Biochemist: The target is a bacterial oxidoreductase of the short-chain dehydrogenase/reductase family: MTSTCLITGASSGIGRQLALHYAAKGWTVYAVARSADKLNELAGNSGIIALPLDLTDNAALSSAAQQLVHEGVVLDLVLLNAGTCEYVDAKALDLAAFERTFAINFHAVVAATKYLLPLLKASLTPQLAIVSSMAHFFPFTRAEAYGASKAAVSYFADSLRIDLADTGVSVHLIEPGFVDTPLTQKNDFSMPFLVSVDTACNRIYQGLLSGNSRIRFPRRLGYMLKLLSLLPYNLRNKLAQGMKQ

The starting binder is a nanobody: QVQLQESGGGLVQPGGSLRLSCAASGFISRLAVMSWVRQAPGEGREWVSGIKYFDDLTDYADSVKGRFTIARDNVKNTLYLLMDSLKSDDTAVYYCAKITKGRNVSYEGGFESWGQGTQVTVSS

Where do they meet?

Structural biologist: The site centres on the target's loop around Leu124 and Thr125. Numbered sequentially along the chain, the nanobody's Val33, Trp47, Lys52, Leu57 and Asp59 surround that leucine. Its Leu31 and Phe54 lie against the target's Asp166, while CDR3 stretches from the target's N-terminus past Gln127 to Leu209 and Ser210. All the structures and binding effects here are computed, and would need experiments to confirm them.

Biochemist: Is there any binding benefit from T100A?

Structural biologist: Yes, a predicted benefit, and this design becomes the current lead. Neither threonine nor alanine at this CDR3 position keeps a consistent contact with the target, so the contacts don't explain the gain.

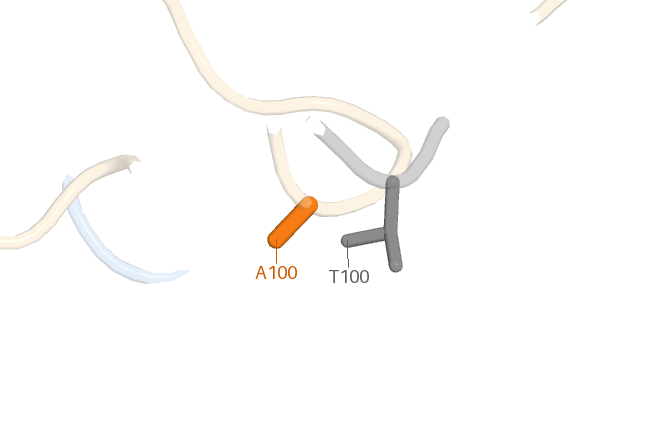
The T100A replacement, with the old side chain gray and the new one orange; target residues, blue in close-ups, are too distant to appear here. In every panel, a dashed line is a polar contact in that particular model; some don't hold up in repeat predictions, and the text doesn't count them.

Biochemist: Is the nanobody a worse binder after Y107F than the current lead?

Structural biologist: Yes, it is predicted to bind far worse. In CDR3, Tyr107 hydrogen-bonds to the target's Tyr22 and Gln127 and nestles against its Trp27, Tyr205, Leu208 and Leu209. With phenylalanine, the nanobody can't be placed reliably. Only the hydroxyl is removed, which suggests that the ring alone is not enough here.

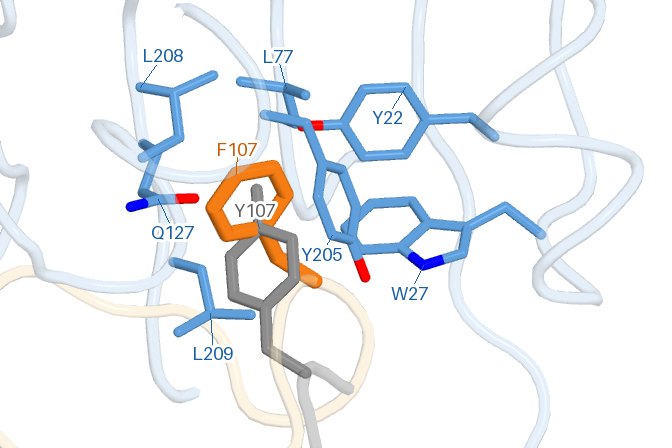
Y107F laid onto the earlier design's pose, among target residues including Tyr22, Trp27, Gln127 and Leu209.

Biochemist: Before I put V33A on the order sheet, does it hurt binding?

Structural biologist: Yes, predicted binding suffers. Val33 in CDR1 touches the target's Leu124 and Thr125, whereas alanine reaches only Leu124. The binder's Trp47 also loses contact with that leucine, and its Asn104 loses its hydrogen bonds to Thr125. Valine's extra bulk probably helps seat this target loop.

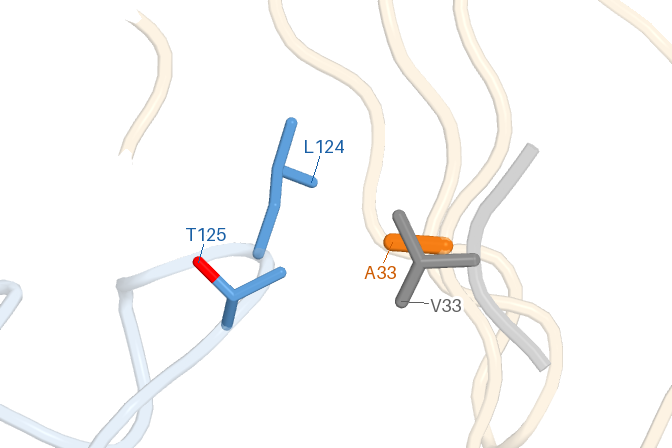
V33A beside the target's Leu124 and Thr125.

Biochemist: Does G102L bring any benefit?

Structural biologist: None. It's a large predicted liability. Gly102 in CDR3 hydrogen-bonds through its backbone to the target's Gln127, and with leucine no dependable binding arrangement emerges. A backbone lying so close may leave little room for a side chain.

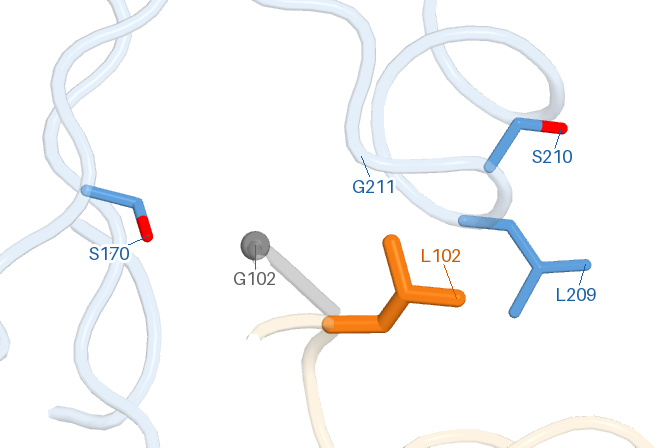
G102L with the target's Ser170, Leu209, Ser210 and Gly211.

Biochemist: Does N104Y make a worse binder than the current lead?

Structural biologist: Yes, far worse in the prediction. The binder's Asn104, also in CDR3, rests against the target's Thr125 and hydrogen-bonds to both its backbone and its side chain. The tyrosine design has no trustworthy pose. A short amide suits close polar pairing, which a long aromatic side chain probably can't reproduce.

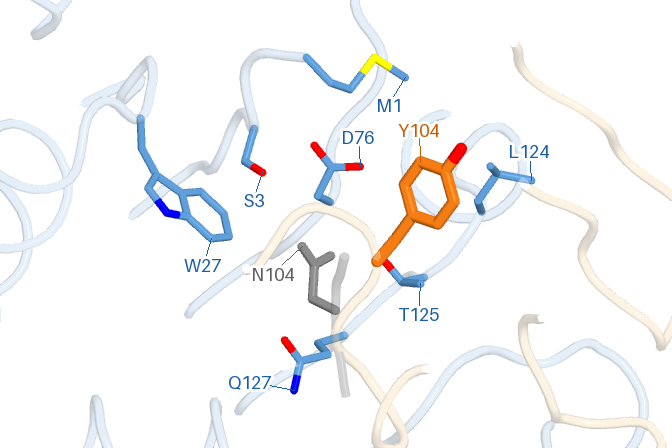
N104Y among target residues including Trp27, Asp76, Thr125 and Gln127.

Biochemist: If I order L31N, will binding suffer?

Structural biologist: No, it's predicted to be essentially neutral, and the current lead keeps Leu31. That CDR1 leucine touches the target's Asp166. Asparagine retains the contact, reaches the target's Gly168 and hydrogen-bonds to its Ala165 backbone. However, the binder's Lys52 loses its bond to target Ser123, and its Phe54 no longer touches Asp166. The gains and losses may cancel.

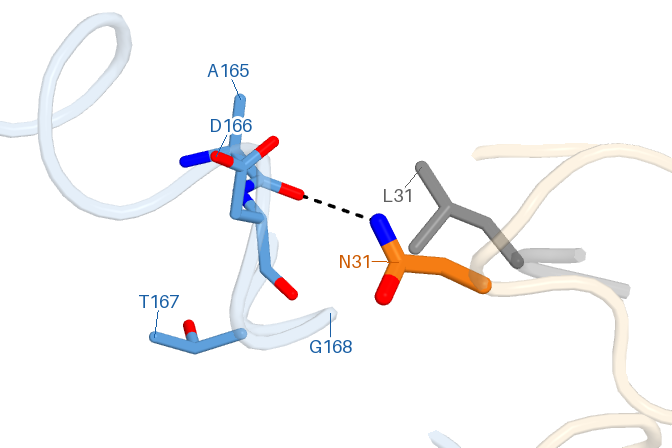
L31N next to the target's Ala165, Asp166, Thr167 and Gly168.

Biochemist: Any binding benefit from F54L?

Structural biologist: Yes, a computed benefit, so it joins T100A in the current lead. In CDR2, Phe54 lies against the target's Asp166, while leucine lies against Thr167 instead. A smaller hydrophobic side chain may fit better beside threonine's methyl group than the ring does beside an aspartate.

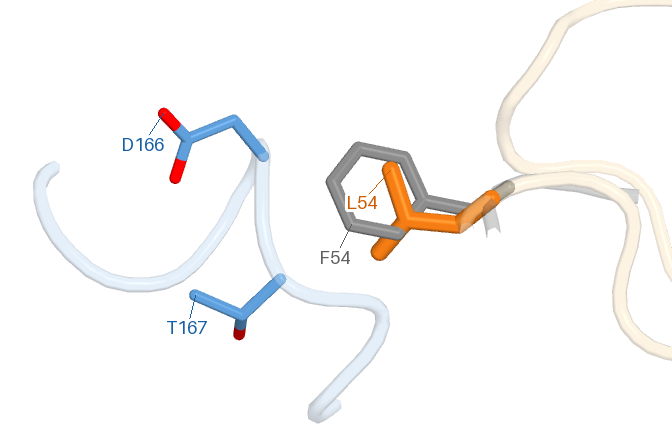
F54L beside the target's Asp166 and Thr167.

Biochemist: Is the nanobody a worse binder after G50Q?

Structural biologist: Yes, it is expected to bind far worse. Gly50 in CDR2 only grazes the target's Leu124, and glutamine leaves the complex without a reliable pose. The absence of a side chain may be what gives that leucine room.

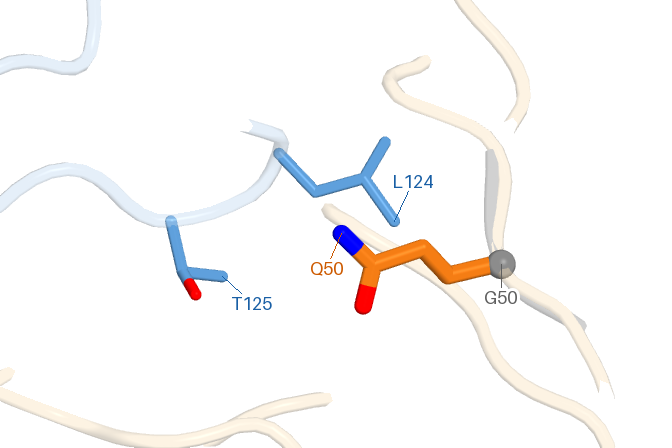
G50Q laid onto the earlier design's pose, with the target's Leu124 and Thr125.

Biochemist: Before D59L goes on the order sheet, does it hurt?

Structural biologist: Yes, modelled binding suffers. Both aspartate and leucine at this CDR2 position contact the target's Leu124, and the binder's Lys52 even gains a hydrogen bond to the backbone of target Lys121. Pairing two leucines sounds favorable, and these contacts don't account for the decline.

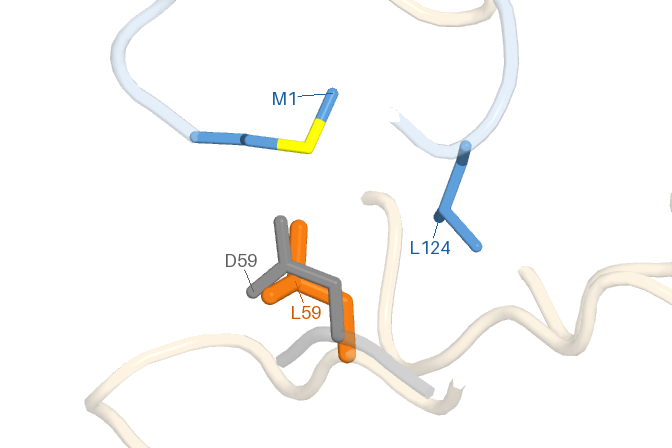
D59L near the target's Met1 and Leu124.

Biochemist: Is anything gained from K52R?

Structural biologist: Nothing. It's a major predicted liability. Lys52 in CDR2 lies along the target's Leu124 and hydrogen-bonds to its Ser123 backbone. Arginine keeps the charge but yields no convincing placement, so lysine's length and slimmer tip probably matter.

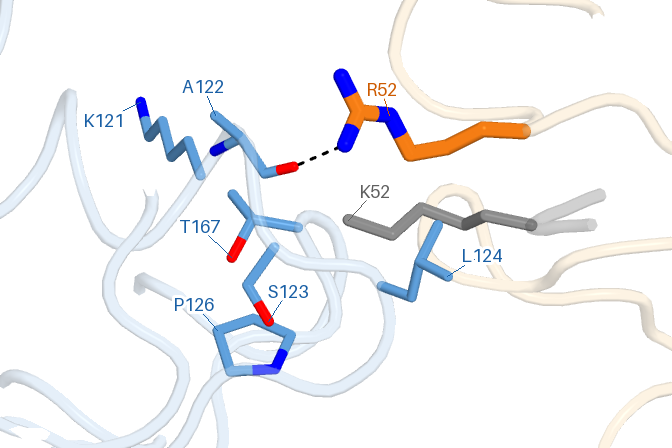
K52R with target residues including Lys121, Ala122, Ser123 and Leu124.

Biochemist: Does the G102T design bind worse than the current lead?

Structural biologist: Yes, it is predicted to bind worse. Threonine touches the target's Leu209 but lacks glycine's backbone bond to Gln127. Nearby, the binder's Arg103 and Asn104 lose their hydrogen bonds to the target's Ser210 and Thr125, respectively. Together with G102L, this suggests that CDR3 needs glycine's small size or flexibility here.

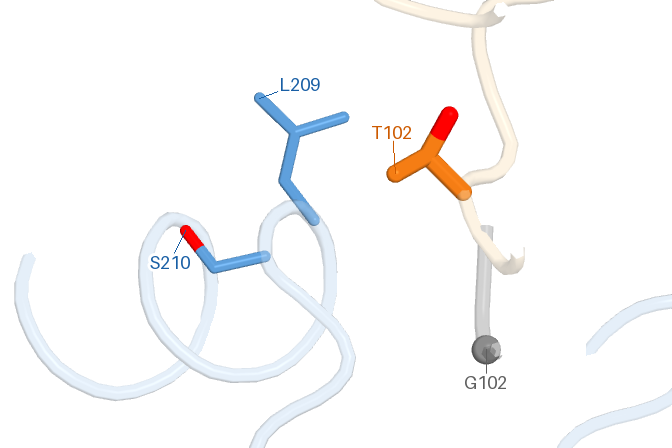
G102T with the old binder laid onto the new pose, beside the target's Leu209 and Ser210.

Biochemist: Before I order L54N, does it hurt binding?

Structural biologist: Yes, binding is expected to suffer. The binder's Leu54 contacts the target's Thr167, and asparagine trades that for a hydrogen bond to the target's Asp166 backbone. The two side chains are similar in size, so hydrophobic contact seems more valuable here than that bond.

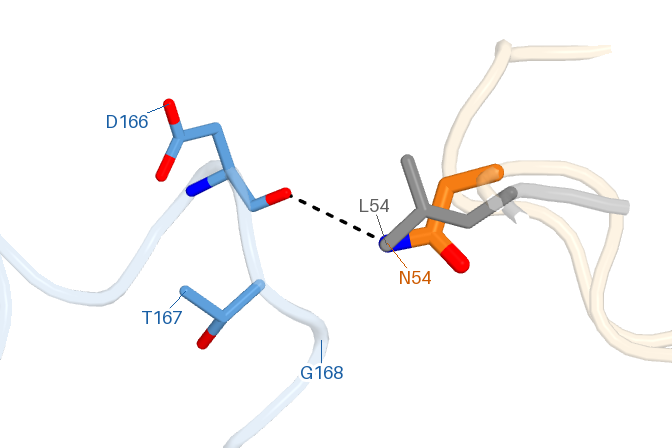
L54N alongside the target's Asp166, Thr167 and Gly168.

Biochemist: Any benefit from S106F?

Structural biologist: None. It's a predicted liability. Ser106 in CDR3 hydrogen-bonds to the target's Ser3 and touches its Trp27. Phenylalanine gives up both interactions and leans on the target's Met1, Ser3 and Asp76. That partly polar patch may be a poor home for a ring with no hydroxyl to offer.

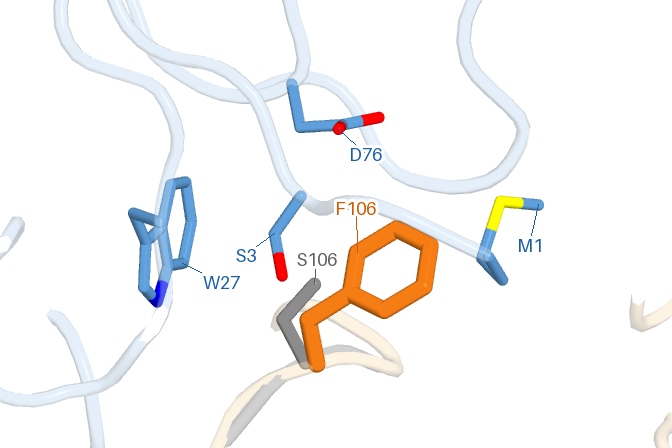
S106F among the target's Met1, Ser3, Trp27 and Asp76.

Biochemist: Is the binder worse after K101T?

Structural biologist: Yes, its computed binding is far worse. Lys101 in CDR3 just brushes the target's Gly211, and threonine makes no lasting contact. So small a difference doesn't explain the drop. A side chain that branches near the backbone might reshape the loop, but that is conjecture.

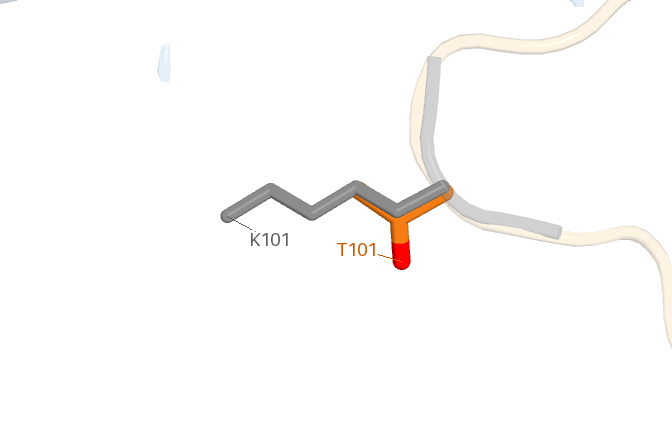
K101T, with no target residue near enough to be drawn.

Biochemist: Before I put E108I on the order sheet, does it hurt binding?

Structural biologist: No, it is actually predicted to help, and it joins T100A and F54L in the current lead. Glu108 in CDR3 skims the target's Leu209, while isoleucine has no persistent partner. The binder's Leu57 gains contact with target Ser123, but its Ile99 and Asn104 stop packing against target Thr125, and its Ser106 leaves target Trp27. These shifts don't explain the gain, which may be indirect.

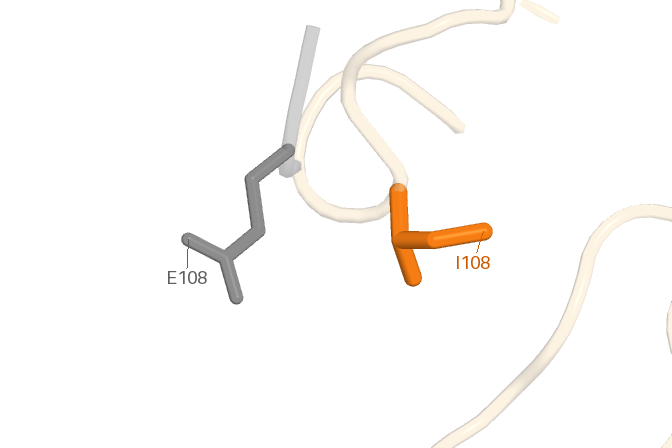
E108I, with no target residue within drawing range.

Biochemist: Is there any binding benefit from Y107V?

Structural biologist: None. It's a large liability in the prediction. In the current lead, Tyr107 contacts only the target's Leu209. Valine does too, and the binder's Ile99 regains contact with target Thr125, so the contacts leave the loss unexplained. Taken with Y107F, it suggests that tyrosine's full reach and hydroxyl matter, although its earlier hydrogen bonds are absent from this lead's model.

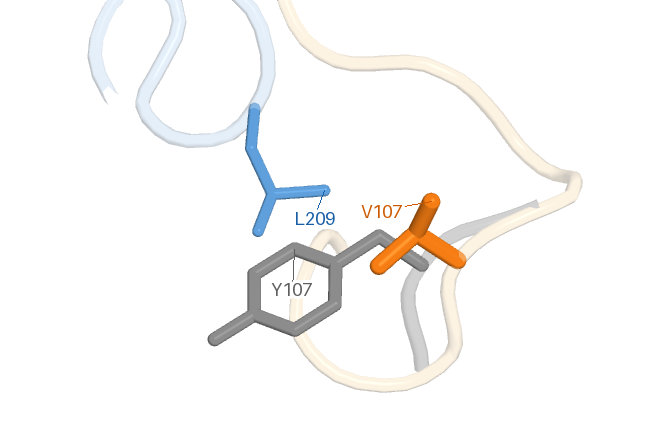
Y107V beside the target's Leu209.

Biochemist: Which design comes out best overall?

Structural biologist: The one carrying T100A, F54L and E108I, which has a confidently modelled interface and is predicted to bind far better than the start: QVQLQESGGGLVQPGGSLRLSCAASGFISRLAVMSWVRQAPGEGREWVSGIKYLDDLTDYADSVKGRFTIARDNVKNTLYLLMDSLKSDDTAVYYCAKIAKGRNVSYIGGFESWGQGTQVTVSS

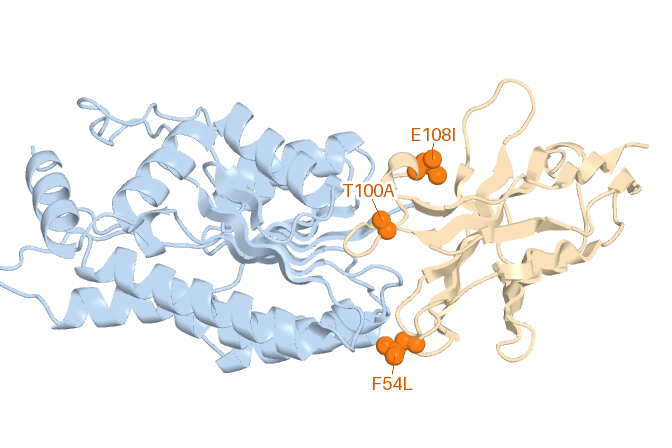
The whole final complex, with the target pale blue, the binder pale orange and the side chains that differ from the start as orange spheres.

Biochemist: So what does this target want from a binder?

Structural biologist: The predictions favor a close fit around the target's Leu124 and Thr125. On the binder, that means valine's bulk at 33, glycine's free space at 50 and lysine at 52 to reach the target's backbone, with aspartate preferred over leucine at 59. The binder's Trp47, Leu57, Arg103 and Val105 also carry contacts, though no replacement tests them. Beside the target's Thr167, a medium-sized hydrophobic leucine at binder position 54 is favored over phenylalanine or asparagine, while position 31 accepts leucine or asparagine.

In CDR3, the predictions favor Lys101, Gly102, the small polar Asn104 and Ser106, and Tyr107, along with Ala100 and Ile108, which help without a stable target contact. They argue against filling the glycine positions at 50 and 102, putting large aromatic rings at 104 or 106, and assuming that similar side chains are interchangeable at 52 or 107.